# Nanobody recognition of a helix-turn-helix protein from Chitinophagaceae

A glutamate projected from a helix of the target, a helix-turn-helix protein from Chitinophagaceae, with a tyrosine beside it and a nonpolar patch nearby. The starting nanobody met this surface mainly through its third complementarity-determining loop, CDR3. All structures and binding changes described here were computed, not observed experimentally.

Target sequence: MAKSDKQPTVKQLSDSDIDQIFSRIGKILKEKRKQMDISLDDLAYESGVSRSTLTRMLDGEDVNVRNLLKVVYSLNLSIDQVISFKK

Starting nanobody: QVQLVESGGGLVQAGGSLRLACIASGRTFSVAIMAWFRQAPGKEREFVAAIKLRDDSTYYGESVKGRFTISRDNAKNTVYLQMNRLKPEDTAVYFCAAKLFNSNNLYDPKRYMFWGQGTQVTVSS

Backbone model:
Amino acid sequence: MAKSDKQPTVKQLSDSDIDQIFSRIGKILKEKRKQMDISLDDLAYESGVSRSTLTRMLDGEDVNVRNLLKVVYSLNLSIDQVISFKK
Amino acid sequence: QVQLVESGGGLVQAGGSLRLACIASGRTFSVAIMAWFRQAPGKEREFVAAIKLRDDSTYYGESVKGRFTISRDNAKNTVYLQMNRLKPEDTAVYFCAAKLFNSNNLYDPKRYMFWGQGTQVTVSS
Repeated sequence: MAKSDKQPTVKQLSDSDIDQIFSRIGKILKEKRKQMDISLDDLAYESGVSRSTLTRMLDGEDVNVRNLLKVVYSLNLSIDQVISFKK
Repeated sequence: QVQLVESGGGLVQAGGSLRLACIASGRTFSVAIMAWFRQAPGKEREFVAAIKLRDDSTYYGESVKGRFTISRDNAKNTVYLQMNRLKPEDTAVYFCAAKLFNSNNLYDPKRYMFWGQGTQVTVSS
């Protein structure tokens, strides 16, 4: 007789959890841009990320990791300052 | 929002040394890179040296490598340029510059957002 096929329930990140993470990313990047007093055009030029992608990112929309890394680098942040699974 | 003031310029004989200082004030916590540029009469502004403030990595123009050293004193928001074995060709106005973005393009003066007034360095033969 085989062992029980039921595995322990593994908690996964929900779509709602992920949306909250992206919302928090957008907020942190908005606050950093405000502290630096820079325009979206300046950030687009320096990061190499399009203005439309920056707008989506700062509004908390899902963007690819490559573009996130470029922006975080240009703003002189580290990834652990921007992404957290807590809260 | 960032003000930069240079000091330490002057007249020196060839082979001598000078130490420039650049004091930053204002919203300095957001500055990522500080640099020195120089401009001789009739020439374009030339990159001399830069320091990334996060990790203190340093970068030098080819004509000054091995002779000049950029450093900083974080407690005073001051960046220094130690200039050794000075040559008449080093005669120029030296400018301190700063930018808020982290960047691999350190050499283009158009990428720097804040500038000091400049300090004259004159090297006589």

Numbering runs sequentially along each chain and follows no antibody scheme. Every substitution was made in the binder.

## 1. Phe101→Ile/Asn105→Leu/Tyr107→Pro

In CDR3, Phe101 lay against target Met36, Ile38, Asp42, Leu43, Glu46 and Ser74, while Asn105 and Tyr107 had no lasting contacts. The candidate was a better predicted binder than the start and became the running best.

Ile101 gave up Met36 and Leu43 but kept the rest, Leu105 reached target Tyr45 and Glu46, and Pro107 stayed unengaged. Several contacts with target Asn76 disappeared, while Glu46 gained a salt bridge from binder Lys99 and a hydrogen bond from binder Ser103. This suggested better pairing of the carboxylate, although the comparison could not apportion credit among the substitutions.

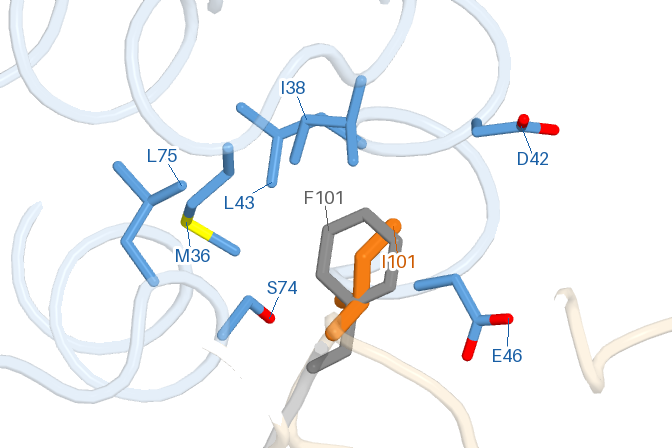
Phe101→Ile, with the old side chain gray, the new one orange, and target residues including Ile38, Glu46 and Ser74 blue. Dashes in these pictures mark polar contacts in a single prediction; the text follows the consensus of the predictions, so the two can differ.

## 2. Phe29→Tyr/Ser103→Lys

Phe29 in CDR1 grazed target Gln35, and Ser103 hydrogen-bonded to target Glu46. Predicted affinity fell steeply, and the complex could not be modelled reliably. Lysine offered a complementary charge but may have been too long for the serine's place; the tyrosine could also have contributed.

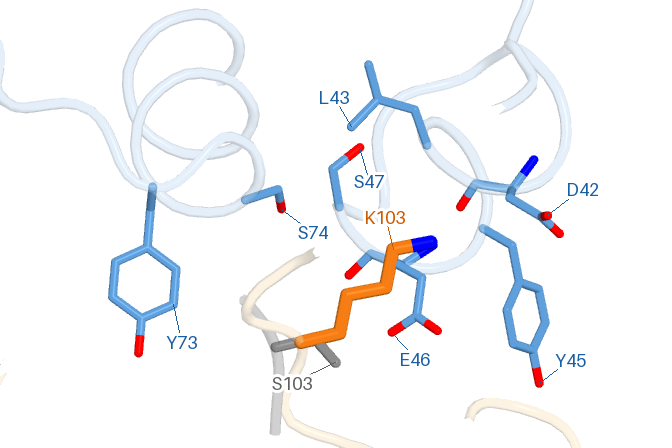
Ser103→Lys, laid onto the earlier design's pose, near target Glu46 and Tyr73.

## 3. Phe29→Glu

Phe29, with its marginal contact to target Gln35, was now replaced alone. The substitution was predicted to be beneficial and was carried forward. Glu29 found no stable partner on the target, so the contacts did not explain the gain.

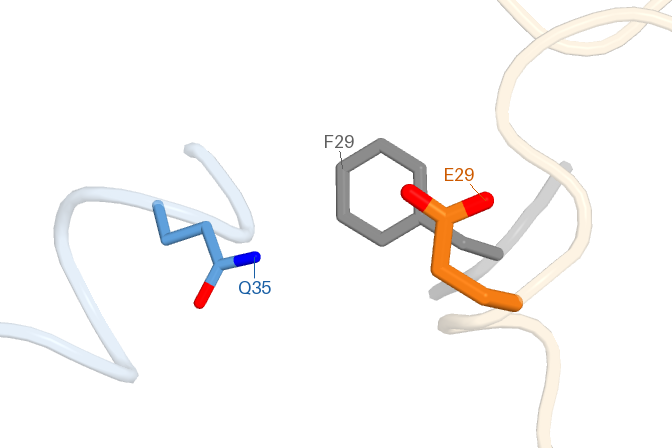
Phe29→Glu beside target Gln35.

## 4. Met113→Lys

Met113 in CDR3 rested on target Ile38. Predicted affinity rose, making this candidate the running best. Lys113 formed a salt bridge with Asp37, in a target loop, and a hydrogen bond to its backbone. The ammonium group probably made use of an acidic residue that methionine could not pair with.

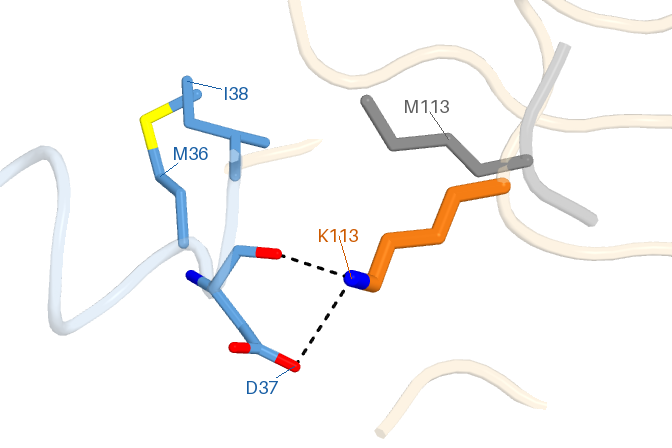
Met113→Lys with target Met36, Asp37 and Ile38.

## 5. Val31→His/Lys99→His/Asn102→Val

Val31 brushed target Asn76, and Lys99 paired with target Glu46. Asn102 lay against target Tyr73 and Ser74, hydrogen-bonding to the backbone of each. This was a much poorer predicted binder, with no dependable bound arrangement. Histidine is mostly uncharged at neutral pH and valine has no polar side chain, so lost polar pairing was a plausible cause.

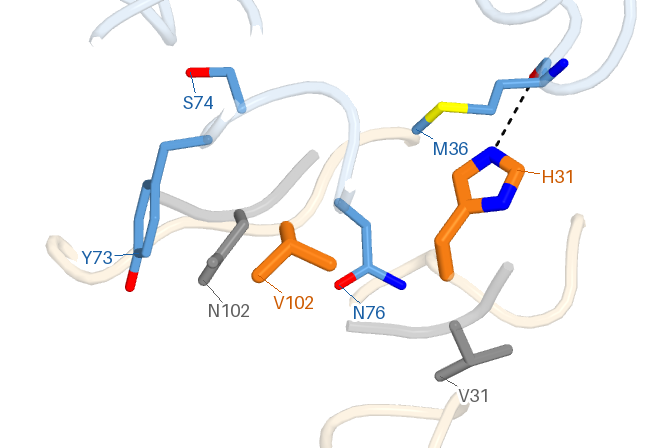
Asn102→Val and Val31→His with target Tyr73, Ser74 and Asn76.

## 6. Ser103→Asn

Ser103 sat against target Glu46 and hydrogen-bonded to it. The substitution was predicted to be strongly deleterious. Yet Asn103 bonded to both the side chain and the backbone of Glu46, so the contacts alone did not account for the loss. The larger amide may have made these bonds at a cost in strain or desolvation.

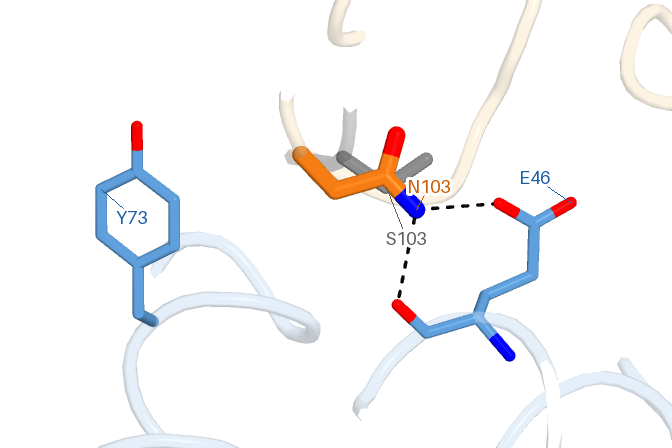
Ser103→Asn with target Glu46 and Tyr73.

## 7. Ala32→Asn/Ile101→Val/Ser103→Arg

Ala32 lightly touched target Asn76, Ile101 covered target Ile38, Asp42, Glu46 and Ser74, and Ser103 bonded to Glu46. A large fall in predicted affinity followed, leaving the nanobody's placement uncertain. Arginine may have crowded the glutamate, or valine left a gap, but the effects could not be separated.

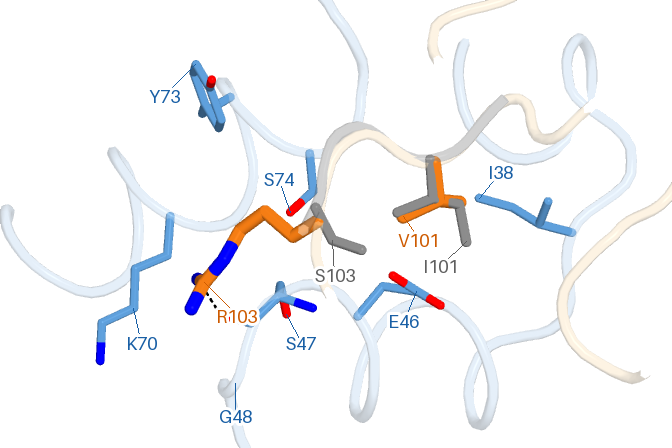
Ile101→Val and Ser103→Arg near target Ile38, Glu46, Tyr73 and Ser74.

## 8. Asn102→Pro

Asn102 bonded through its side chain to the backbone of target Tyr73, and through its own backbone to that of target Ser74. Proline made a far poorer predicted binder, and no credible complex emerged. Its ring removes the backbone NH, restricts the loop and offers no side-chain donor, any of which could have undone this pairing.

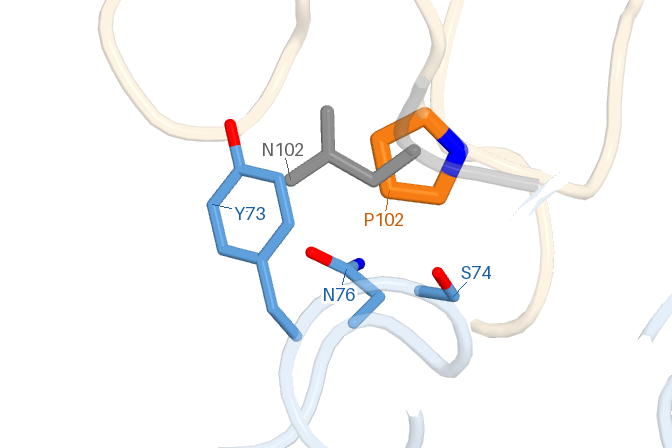
Asn102→Pro with target Tyr73, Ser74 and Asn76.

## 9. Ile33→Val/Lys99→Arg

Ile33 had no persistent target contact, whereas Lys99 formed a salt bridge with target Glu46. Together the substitutions were predicted to be highly deleterious, and the binding geometry was unresolved. Keeping the positive charge was therefore not enough in this candidate. Arginine's broader tip may have fitted badly, or valine may have altered support for the loops.

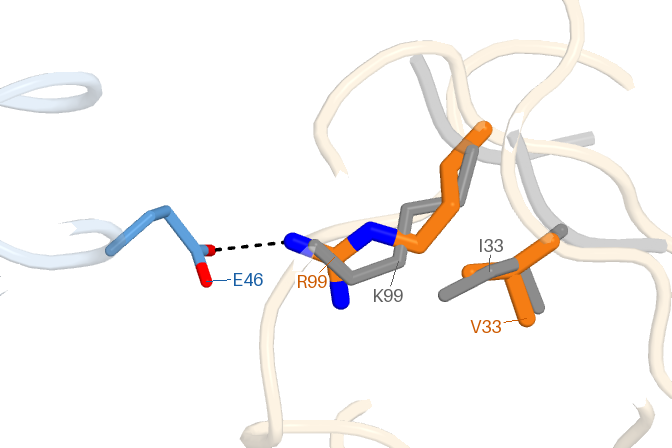
Lys99→Arg and Ile33→Val with target Glu46.

## 10. Lys99→Gly/Leu100→Tyr/Asn102→Gln

Lys99 engaged target Glu46, Leu100 leaned on target Met36, and Asn102 held target Tyr73 and Ser74. Predicted affinity fell sharply, and no trustworthy structure remained to inspect. Glycine could not supply the salt bridge, and the larger tyrosine and glutamine may have displaced CDR3.

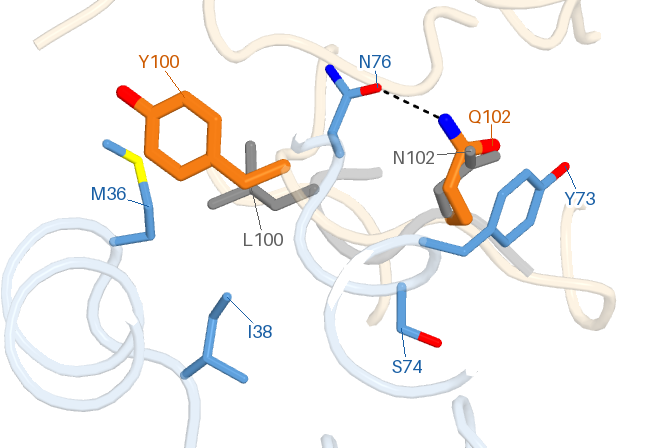
Asn102→Gln and Leu100→Tyr near target Met36, Tyr73 and Ser74.

## 11. Lys113→Trp

Lys113 engaged both the carboxylate and the backbone of target Asp37. The candidate was a much poorer predicted binder. Trp113 settled on target Ile38, as methionine had, and abandoned Asp37. New hydrogen bonds from binder Lys52 and Asn102 to target Tyr73 and Ser74, respectively, did not compensate. The position appeared to reward charge pairing over nonpolar bulk.

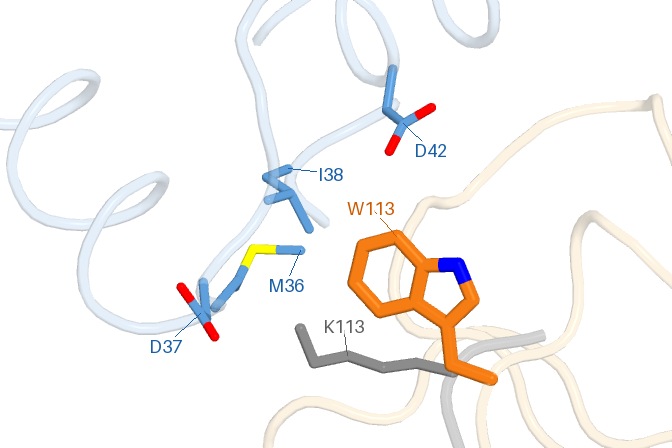
Lys113→Trp near target Asp37 and Ile38.

## 12. Lys99→Glu/Ile101→Leu

Lys99 balanced the charge of target Glu46, which Ile101 also touched along with target Ile38, Asp42 and Ser74. The pair was predicted to be severely deleterious and gave no well-defined complex. Repulsion between the glutamates was a likely cause, though leucine's different branching was not examined alone.

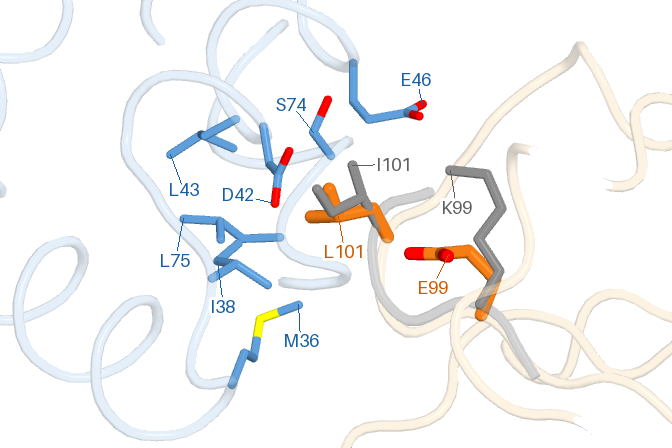
Ile101→Leu and Lys99→Glu near target Ile38, Asp42 and Glu46.

## 13. Ile101→Phe

This substitution restored the starting residue where Ile101 met target Ile38, Asp42, Glu46 and Ser74. Predicted affinity fell far below that of the running best.

Phe101 regained target Met36 and Leu43, and contacts returned elsewhere with target Asn76 and Tyr73. However, binder Lys99 and Ser103 both lost hold of Glu46. The reversal isolated the value of isoleucine and suggested that its smaller size let those polar neighbours reach the glutamate, which outweighed broader packing.

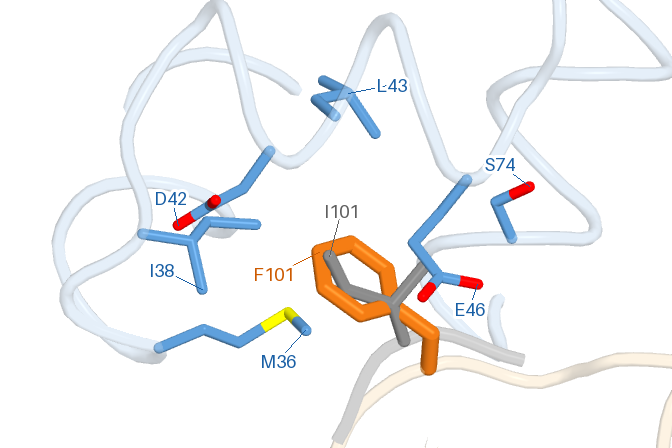
Ile101→Phe among target Met36, Ile38, Leu43 and Glu46.

## 14. Ser30→Leu/Leu105→Met

Ser30 in CDR1 skimmed target Lys32 and Met36, while Leu105 lay on target Tyr45 and Glu46. A better predicted binder resulted, and both substitutions entered the running best. Leu30 packed against target Gln35 and Met36, Met105 kept the same partners, and binder Ala32 closed onto target Asn76. Added nonpolar contact from CDR1 may have helped, as may methionine's flexibility; neither was tested separately.

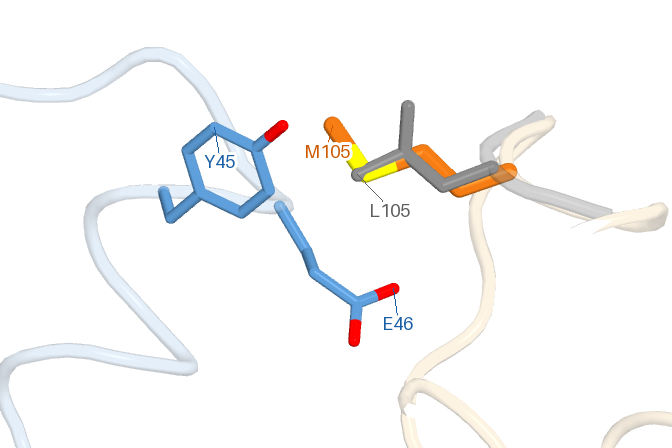
Leu105→Met with target Tyr45 and Glu46.

## 15. Ala32→Leu/Ser103→Asn/Lys113→Pro

Ala32 contacted target Asn76, Ser103 bonded to target Glu46, and Lys113 paired with target Asp37. The combination was predicted to be strongly deleterious, with no reliable placement on the target. Asn103 had already been costly alone, and proline could not maintain the salt bridge, so both probably contributed. The effect of Leu32 remained unknown.

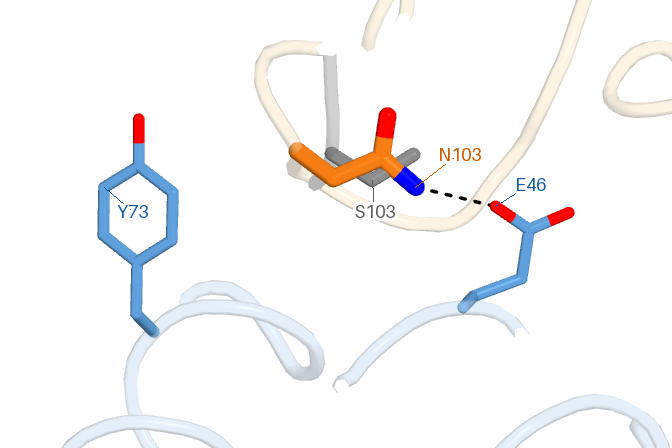
Ser103→Asn beside target Glu46 and Tyr73.

## 16. Asn102→Phe

Asn102 combined packing with hydrogen bonds to the backbone of target Tyr73 and Ser74. Predicted affinity fell, though less than with proline. Phe102 kept the packing and the main-chain bond to Ser74, and reached target Asn76 as binder Ala32 lost it. The bond to Tyr73 was gone, and aromatic surface apparently could not replace it.

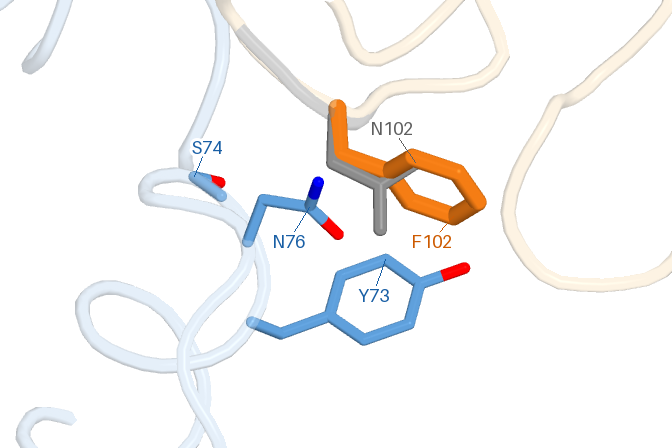
Asn102→Phe with target Tyr73, Ser74 and Asn76.

## 17. Asn102→Tyr

The same asparagine, bonded to target Tyr73 and Ser74, was exchanged for a ring bearing a hydroxyl. This too was a poorer predicted binder. Tyr102 reproduced the phenylalanine's contacts, and binder Ala32 again parted from target Asn76. The hydroxyl presumably lay too far out to restore the bond to Tyr73.

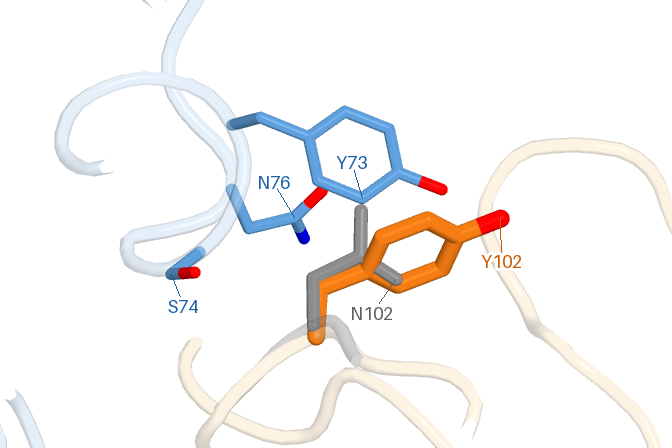
Asn102→Tyr with target Tyr73, Ser74 and Asn76.

## 18. Ser103→Gly

This substitution removed the side chain through which Ser103 engaged target Glu46. The fall in predicted affinity was large. Gly103 made only glancing contact with target Tyr73 and no longer held the glutamate. Together with the asparagine result, this suggested a need for a hydrogen-bond donor of serine's size, although glycine may also have loosened the loop.

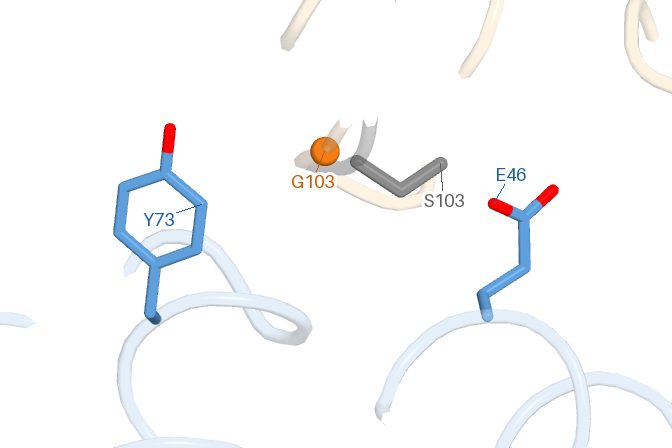
Ser103→Gly with target Glu46 and Tyr73.

## 19. Arg111→Tyr

Arg111 in CDR3 formed salt bridges with target Asp42 and Glu46 and lay across target Tyr45 and Glu46. Its replacement was predicted to be deleterious. Tyr111 preserved the packing without the salt bridges, which pointed to the value of a positive charge over this acidic helix.

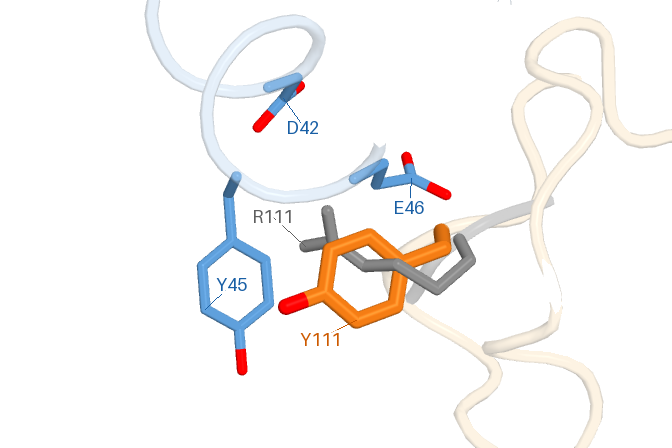
Arg111→Tyr with target Asp42, Tyr45 and Glu46.

## The resulting design and the target's preferences

Candidate 14 was the best overall and a far better predicted binder than the start. It carried Phe29→Glu/Ser30→Leu/Phe101→Ile/Asn105→Met/Tyr107→Pro/Met113→Lys.

Final sequence: QVQLVESGGGLVQAGGSLRLACIASGRTELVAIMAWFRQAPGKEREFVAAIKLRDDSTYYGESVKGRFTISRDNAKNTVYLQMNRLKPEDTAVYFCAAKLINSNMLPDPKRYKFWGQGTQVTVSS

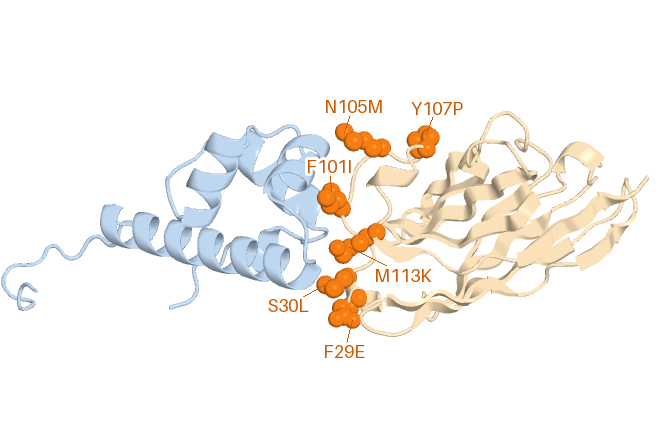
The whole final complex, with the target pale blue, the binder pale orange, and side chains that differ from the start as orange spheres.

The predictions favored a CDR3 that matched the target's acidic residues in both charge and reach. Binder Lys99 and the small hydroxyl of Ser103 met target Glu46, binder Arg111 spanned target Asp42 and Glu46, and binder Lys113 paired with target Asp37. The short amide of binder Asn102 suited the backbone at target Tyr73.

Around these polar contacts, they favored moderately sized nonpolar side chains, most clearly Ile101 against target Ile38. In the best design, binder Leu30 and Leu100 also covered target Met36, and binder Met105 lay on target Tyr45, though their separate contributions were not established.

The predictions argued against aromatic replacements at binder positions 101, 102, 111 and 113, proline at 102, and enlarging or removing the side chain at 103. Replacing Lys99 was also disfavored, though only ever tried alongside other substitutions. Wider contact did not raise predicted affinity when it cost a well-placed salt bridge or hydrogen bond.